How do you get a grip on a protein surface where oily side chains sit right beside charged ones? That is the problem posed by this mostly helical site on the Cyclic-phosphate processing Receiver domain-containing protein. A binder has to cover isoleucine, methionine and tyrosine while leaving the nearby lysines and aspartates either a partner or access to water.

The target sequence: MSYDMFLDDERLPPTNRPGKPERDWVIVRSYQQAVDYIEENGFPRFISFDHDLGEAKETGYDFAKWLISQDIDKMWMPEDFDFYVHSQNPIGKLNIEKAFESYFNYLEMQSEKL

The starting design, a 77-residue minibinder: SAYEEFLELDELVEELFRRLPEMPSSEAREYLREKIAKYEAYKREMEEGGSSPSDDLYQDVEIAIKMLRRLLERASQ

Predicted starting complex, target first:
């Protein structure tokens, strides 16, 4: 069953946004909780990332890189996967966005005949 | 640091995207093998310096090596 994930150590996802789909979020509060959920339930169709996860060492950027590393091996990311970074940390936001952009370009290279 | 002498992940992917289509397969395989060797050497250097799998830079190098090896597998077919 496909699902949408919201990674944030304390906040709740927004609701009733004009022009936005209403999502039935799976909320995870830490890097490890997100990893555990995905290992049990598969790769989500959509993720909204925070970067700073309270006092934990691991960040949303660490999680994004974990996802990419897993997908290189498993190729289980949905073709219509999409994401948003709701973090107020601009460096963390940029890093997560750059990681996925680079990965999508890599996937394009893999899909072309060499 | 030694890592700053190598392309960051997004820069590596951009270089690969630009250069690989212009190479015959034998040249592409050699290029990829050389990149893999450089990144693996950098990874060993980071490990000797006490880096761990949770470090951002180390994680990037691990991802880069995975990507390069998958591209080499494809270029070898």

The binder meets the target with helices 1 and 3. Each variant makes one or two substitutions in the parent sequence, meaning the best binder so far, and is judged against it. All the structures here are modeled, so read every effect on binding as a prediction rather than a measurement.

## Variant 1: positions 16 and 66

Combining L to M at position 16 with K to Y at position 66 seems to hurt predicted binding badly. In the parent, L16 on helix 1 rests on target M109, while K66 on helix 3 hydrogen-bonds to target S69, lies against target I72 and forms a salt bridge with target D73. The variant has no reliable docked position. Losing the charge pair is a plausible cause, though either substitution could be responsible.

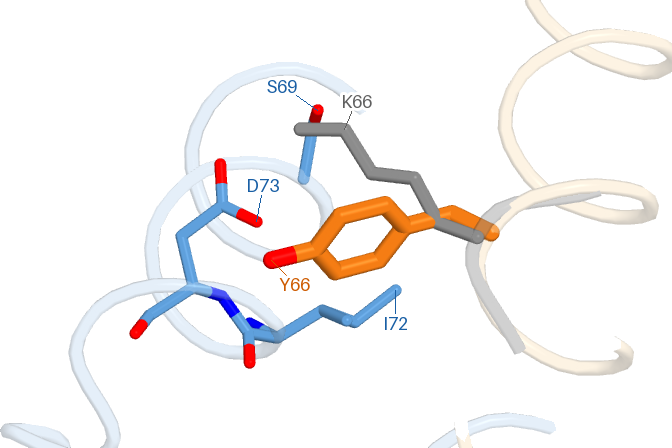
K to Y at position 66, overlaid on the parent's pose, with the old side chain gray, the new one orange and target S69, I72 and D73 blue. In every panel, a dashed line is a polar contact in that particular model; the text goes by what most predictions agree on, which may be fewer bonds.

## Variant 2: positions 13 and 59

For V to L at position 13 with Q to K at position 59, the model expects binding to fall sharply. V13 on helix 1 normally nestles against target S102 and N105, and Q59 on helix 3 hydrogen-bonds to target K65 and the backbone of target D62. Now the model cannot place the binder with confidence. Leucine may crowd its spot, or the new lysine may repel target K65.

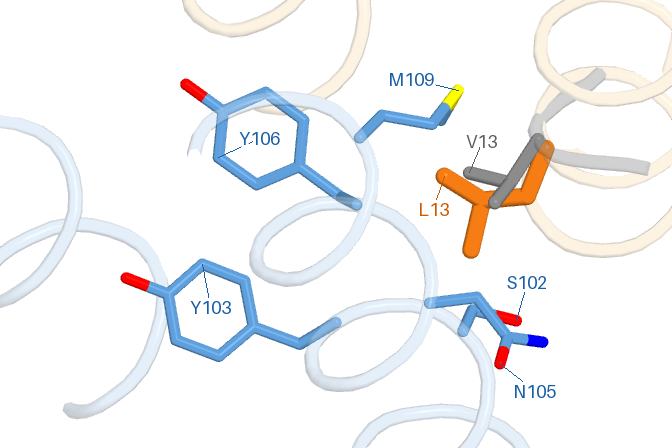
V to L at position 13, overlaid on the parent's pose near target S102, N105 and Y106.

## Variant 3: positions 17 and 63

From what the model says, F to W at position 17 plus I to W at position 63 likely diminishes binding a great deal. The parent's F17 on helix 1 covers target E108 and M109, and its I63 on helix 3 leans on target K65. No convincing complex emerges, perhaps because one or both bulky tryptophans hold the helices apart.

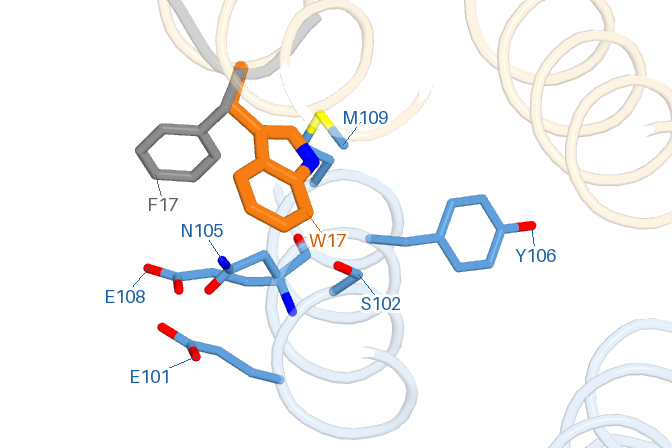
F to W at position 17, overlaid on the parent's pose near target N105, E108 and M109.

## Variant 4: positions 63 and 67

With I to T at position 63 and M to Y at position 67, the predicted binding outlook is strongly negative. M67, a turn along helix 3 from I63, ordinarily fits against a hydrophobic patch of target I72, Y103 and Y106. The variant's placement is uncertain. Threonine offers target K65 less nonpolar surface, and a rigid tyrosine may not fit where methionine does.

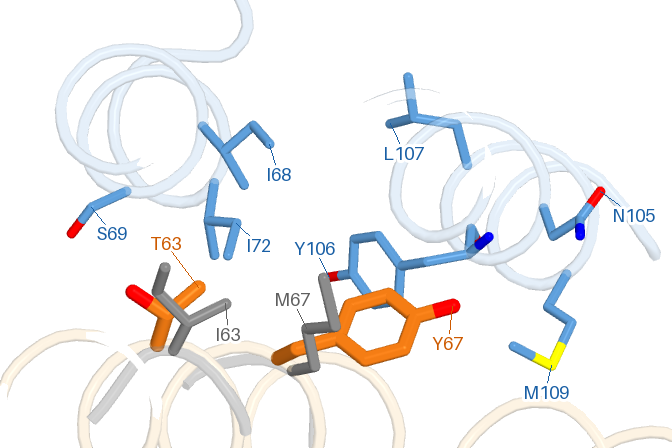
I to T at position 63 and M to Y at position 67, overlaid on the parent's pose near target I68, I72 and Y106.

## Variant 5: position 37

So here's the deal with A to R at position 37: it is predicted to bind about the same. This position is on helix 2, where neither residue keeps a steady contact with the target. Binder R74 picks up a contact with target Q110 to no evident benefit, and the starting design remains the parent sequence.

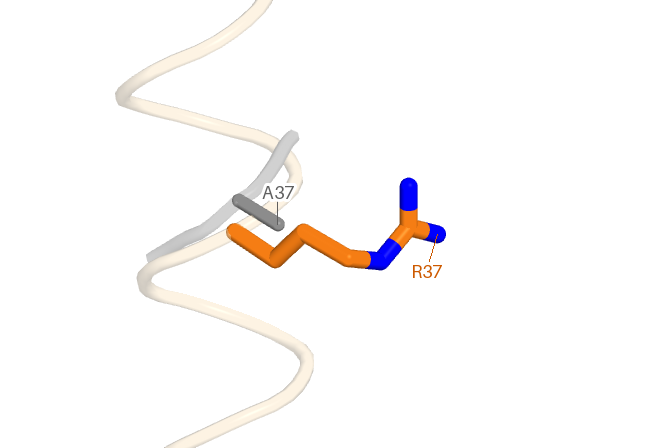
A to R at position 37, with no target residue near enough to draw.

## Variant 6: positions 25 and 59

The variant with S to R at position 25 and Q to V at position 59 looks, in the model, like a better binder than the parent sequence. V59 gives up glutamine's hydrogen bonds but stays against target K65, and binder R74 gains contact with target Q110. Lysine has a long hydrocarbon stem, which may suit a compact nonpolar neighbor. Position 25, on helix 2, has no lasting target contact before or after, but the credit cannot be divided. Both substitutions carry forward.

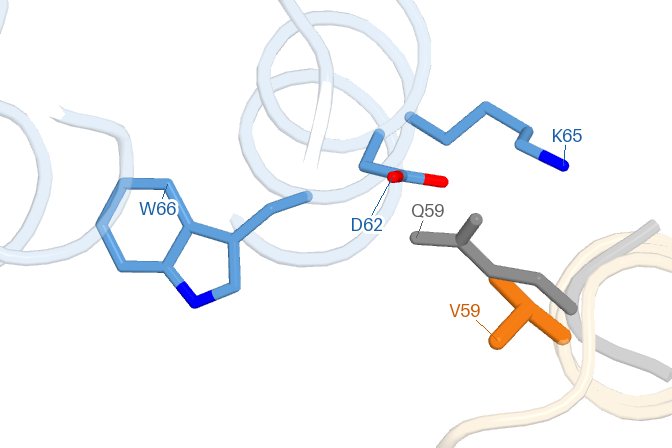
Q to V at position 59, beside target D62, K65 and W66.

## Variant 7: positions 70 and 71

Pairing R to H at position 70 with L to E at position 71 seems to hurt modeled binding severely. On the parent's helix 3, R70 pairs with target D73, and L71 tucks against target Y106, M109, Q110 and L114. The model finds no dependable arrangement for the variant. Histidine is shorter than arginine and mostly neutral, while glutamate brings charge to a largely oily spot; either could do the damage.

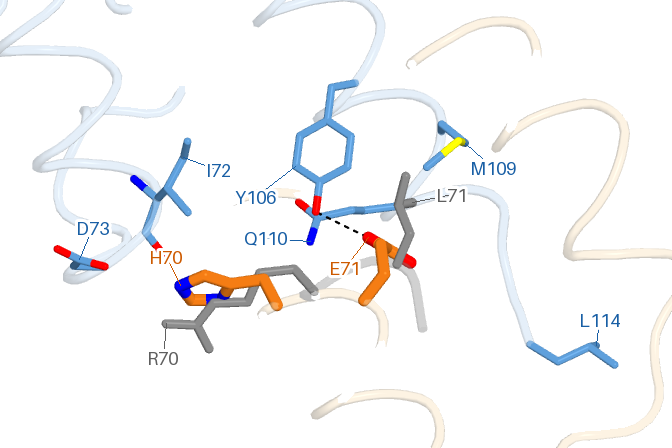
R to H at position 70 and L to E at position 71, with target D73, Y106, M109 and Q110.

## Variant 8: position 66

For K to R at position 66, the model expects binding to drop steeply. The positive charge is preserved, yet the binder no longer docks convincingly. This suggests that lysine's fit among target S69, I72 and D73 depends on shape too, and that arginine's broad, flat tip is a poor stand-in.

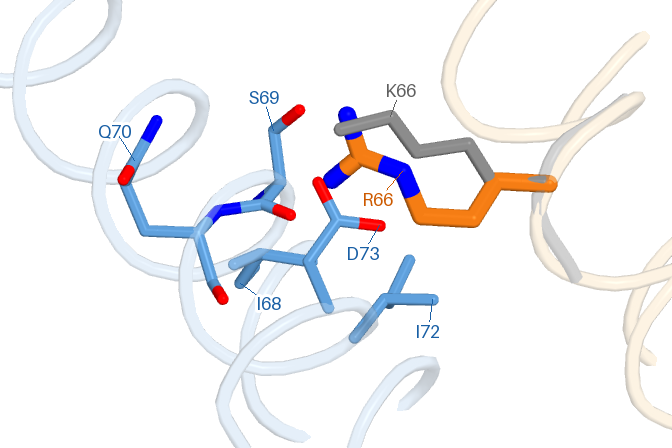
K to R at position 66, overlaid on the parent's pose near target S69, I72 and D73.

## Variant 9: position 67

Going by the model, M to L at position 67 likely weakens binding greatly. Leucine still touches target I72, Y103 and Y106, and adds a backbone hydrogen bond to the last. But binder V59 loses target K65, and binder R70 loses its salt bridge to target D73 and its backbone hydrogen bond to target Q110. The branched side chain may shift how helix 3 sits.

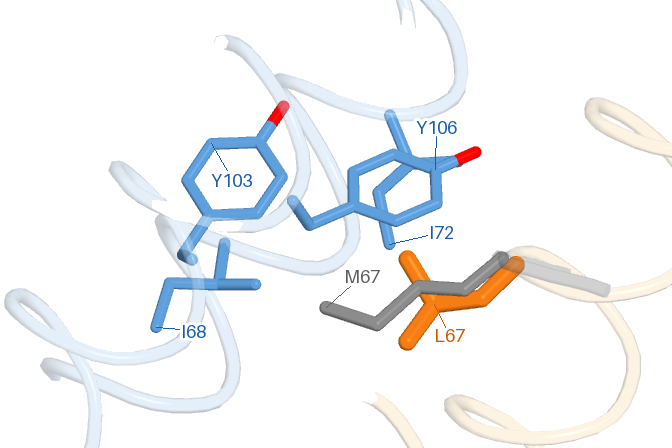
M to L at position 67, among target I68, I72, Y103 and Y106.

## Variant 10: positions 56 and 59

With D to E at position 56 and V to R at position 59, the computed binding outlook is very poor. On helix 3, E56 loses aspartate's salt bridge to target K65 while staying near the like charge of target D62. R59 gains a hydrogen bond to target Y31 but puts a positive side chain against target K65. Binder D10 also loses its salt bridge to target K98, so poorer charge pairing may explain the result.

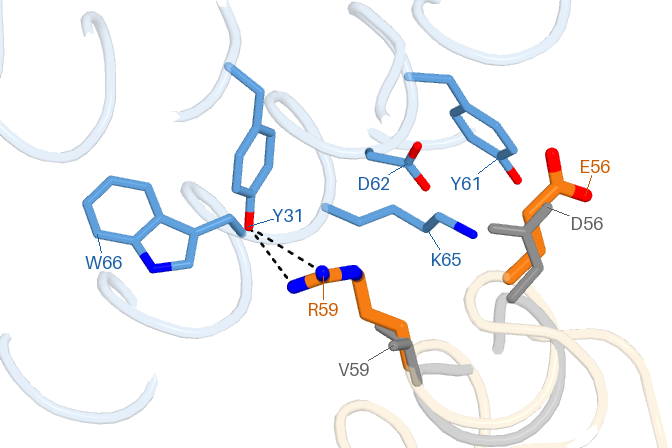
D to E at position 56 and V to R at position 59, with target Y31, D62 and K65.

## Variant 11: positions 16 and 63

Here's the deal with L to E at position 16 and I to F at position 63: the variant is predicted to bind far worse. It has no trustworthy docked structure to inspect. Judging from the parent, glutamate would put a charge beside oily target M109, and phenylalanine may be too large for isoleucine's place against target K65.

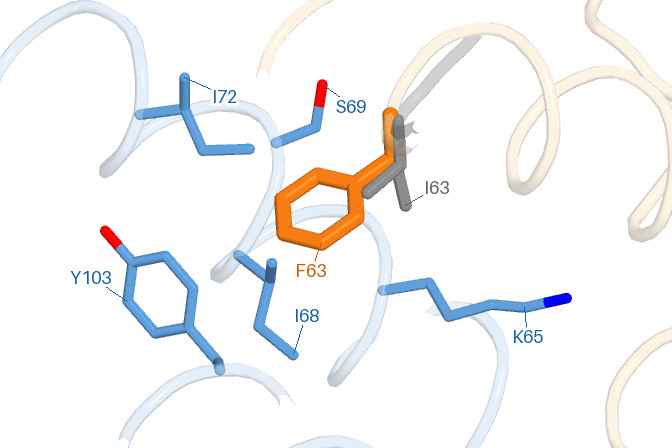
I to F at position 63, overlaid on the parent's pose near target K65, I68 and S69.

## Variant 12: position 63

The I to M variant at position 63 looks like a much worse binder than the parent sequence in the model. Methionine keeps the contact with target K65 and reaches target S69, but binder M67 loses touch with target Y103. The longer side chain may be disturbing its neighbor's fit.

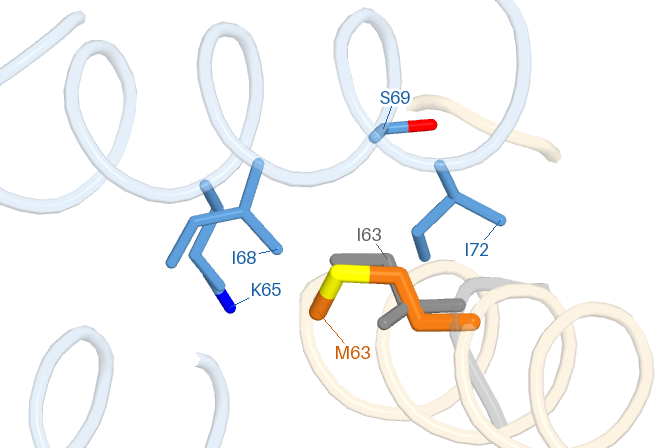
I to M at position 63, beside target K65, I68, S69 and I72.

## Variant 13: position 75

Changing A to V at position 75 seems to help predicted binding. Near the end of helix 3, alanine only grazes target L114, whereas valine settles against it. Binder P21 also gains contact with that leucine, and binder R74 hydrogen-bonds to its backbone while ceasing to lean on target Q110. The added nonpolar surface plausibly helps secure the target's tail. V75 joins the parent sequence.

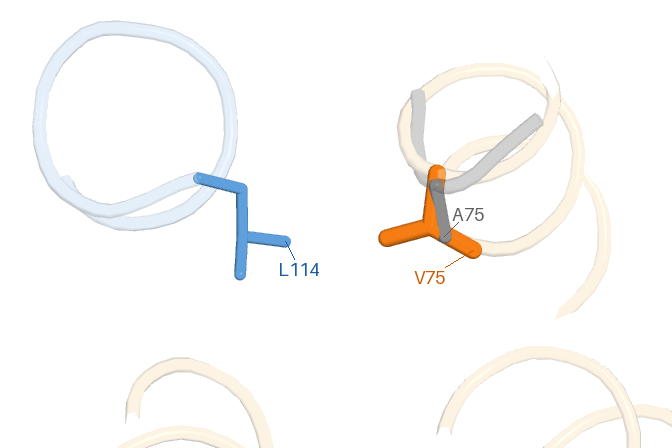
A to V at position 75, next to target L114.

## Variant 14: position 63

For I to L at position 63, the model expects binding to fall. Like methionine, leucine touches target S69 as well as K65, though the penalty is smaller. No lost contact explains it. Isoleucine's particular shape may simply fit better here.

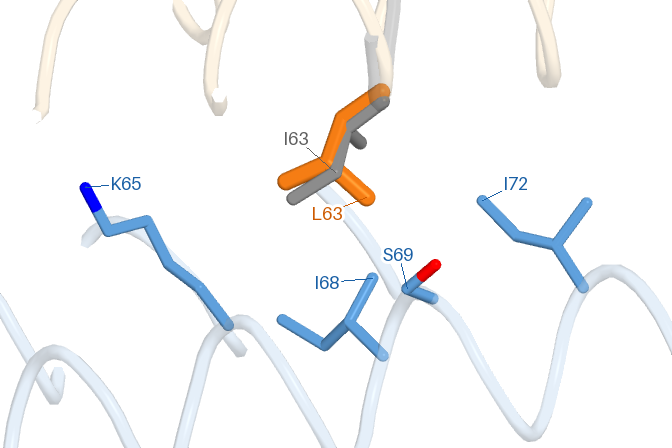
I to L at position 63, beside target K65, I68, S69 and I72.

## Variant 15: positions 13 and 67

From what the model says, V to Q at position 13 with M to W at position 67 likely diminishes binding drastically. Where the parent sets V13 against target S102 and N105 and M67 against the hydrophobic patch, the variant finds no clear seat. Both replacements are larger, so crowding at either position is a reasonable guess.

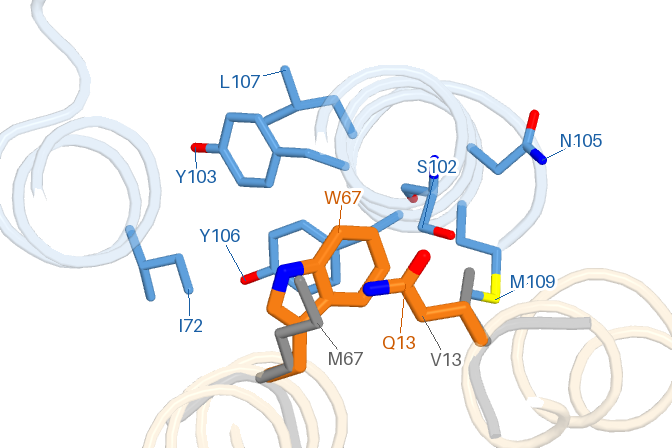
V to Q at position 13 and M to W at position 67, overlaid on the parent's pose near target I72, S102, Y103 and Y106.

## Variant 16: position 17

For F to Q at position 17, the predicted binding outlook is roughly neutral. Phenylalanine now spans target N105, E108, M109 and K113, of which glutamine keeps N105 and M109. Binder L20 and P21 also let go of target L114. The ring apparently contributes less than its reach suggests. The parent sequence stays as it is.

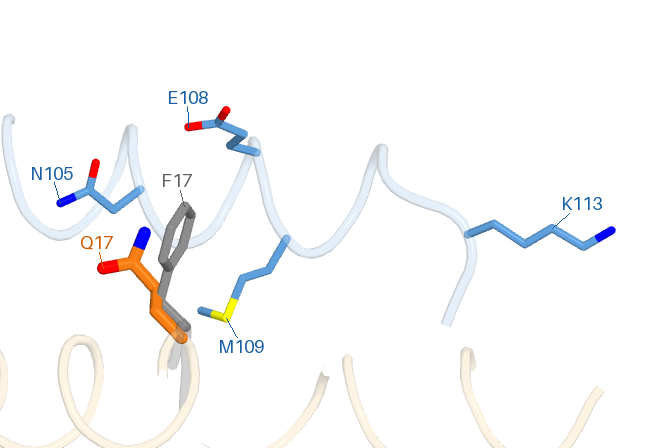
F to Q at position 17, facing target N105, E108, M109 and K113.

## Variant 17: positions 10 and 16

The story with D to A at position 10 and L to F at position 16 is that predicted binding gets worse. On helix 1, alanine gives up the salt bridge to target K98 and just brushes target S102. Phenylalanine, despite its size, hardly meets target M109, where leucine sits snugly. Either loss could account for the decline.

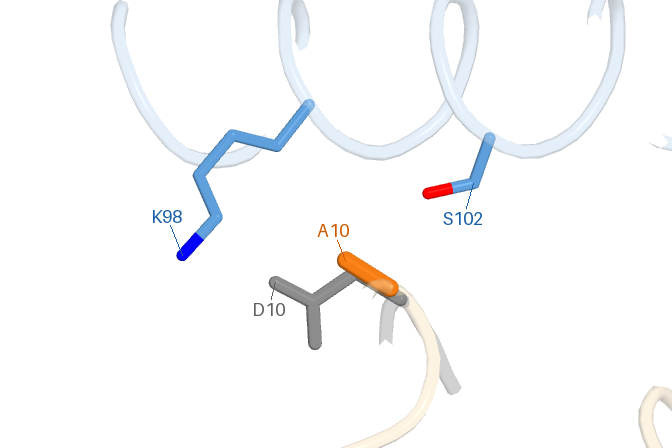
D to A at position 10, near target K98 and S102.

## Variant 18: position 59

The V to L variant at position 59 looks, as modeled, like a worse binder than the parent sequence. Both residues lie against target K65, so the contacts don't explain the difference. Being nonpolar is apparently not enough, and valine's compactness may matter.

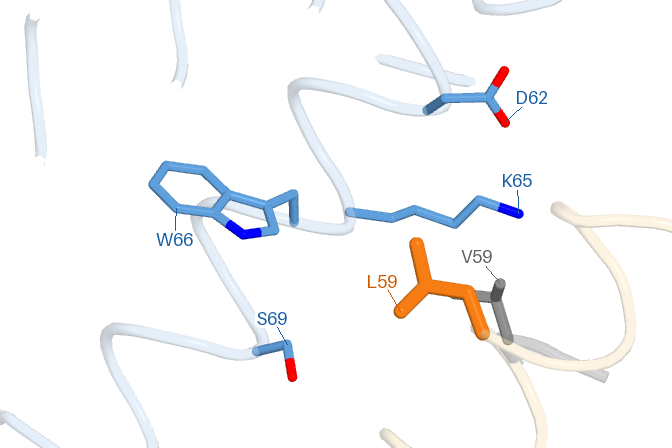
V to L at position 59, beside target D62, K65, W66 and S69.

## Variant 19: position 17

Switching F to G at position 17 seems to matter little for predicted binding. Glycine only skims target M109, and binder P21 loses its contact with target L114. As with glutamine, the result suggests that the ring is dispensable, but without an improvement the parent sequence keeps F17.

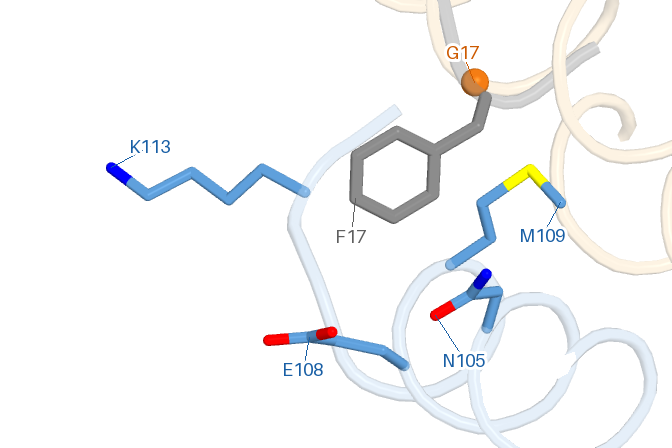
F to G at position 17, facing target N105, E108, M109 and K113.

## What the target wants

The best design overall is variant 13, which is predicted to bind better than the start and has a confidently modeled interface. It carries S to R at position 25, Q to V at position 59 and A to V at position 75. In this complex, binder R25 also hydrogen-bonds to the backbone of target L114.

The final sequence: SAYEEFLELDELVEELFRRLPEMPRSEAREYLREKIAKYEAYKREMEEGGSSPSDDLYVDVEIAIKMLRRLLERVSQ

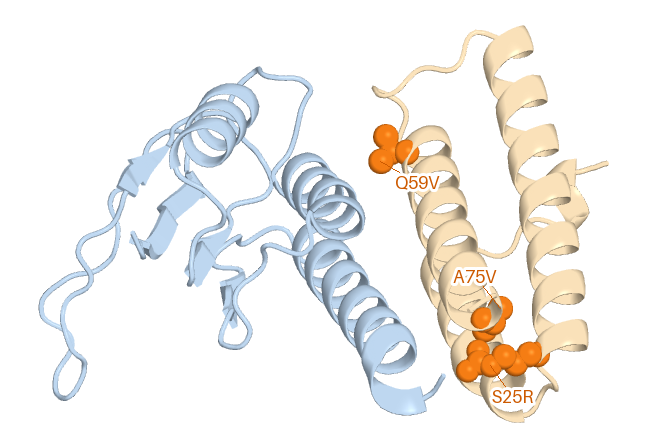
The whole final complex, with the target pale blue, the binder pale orange and the side chains that differ from the start as orange spheres.

The predictions favor a closely fitted helix 3. Single substitutions make the strongest case for I63 against target K65, flexible M67 on target I72, Y103 and Y106, and K66 beside target S69 and D73. Even conservative replacements at these positions lower predicted binding. Valine is favored over leucine at position 59, and over alanine at position 75, where it meets target L114.

Paired substitutions give weaker support for keeping the salt bridges from binder D10, D56 and R70 to target K98, K65 and D73, respectively, along with the binder's nonpolar V13, L16 and L71. Position 17 tolerates glutamine or glycine, and position 37 tolerates arginine.

The predictions argue against bulky aromatics in the middle of helix 3, acids facing target M109 and positive charges beside target K65, though each of those warnings comes from paired changes. What they favor is nonpolar side chains of matching shape, bordered by charges that complement the target's own.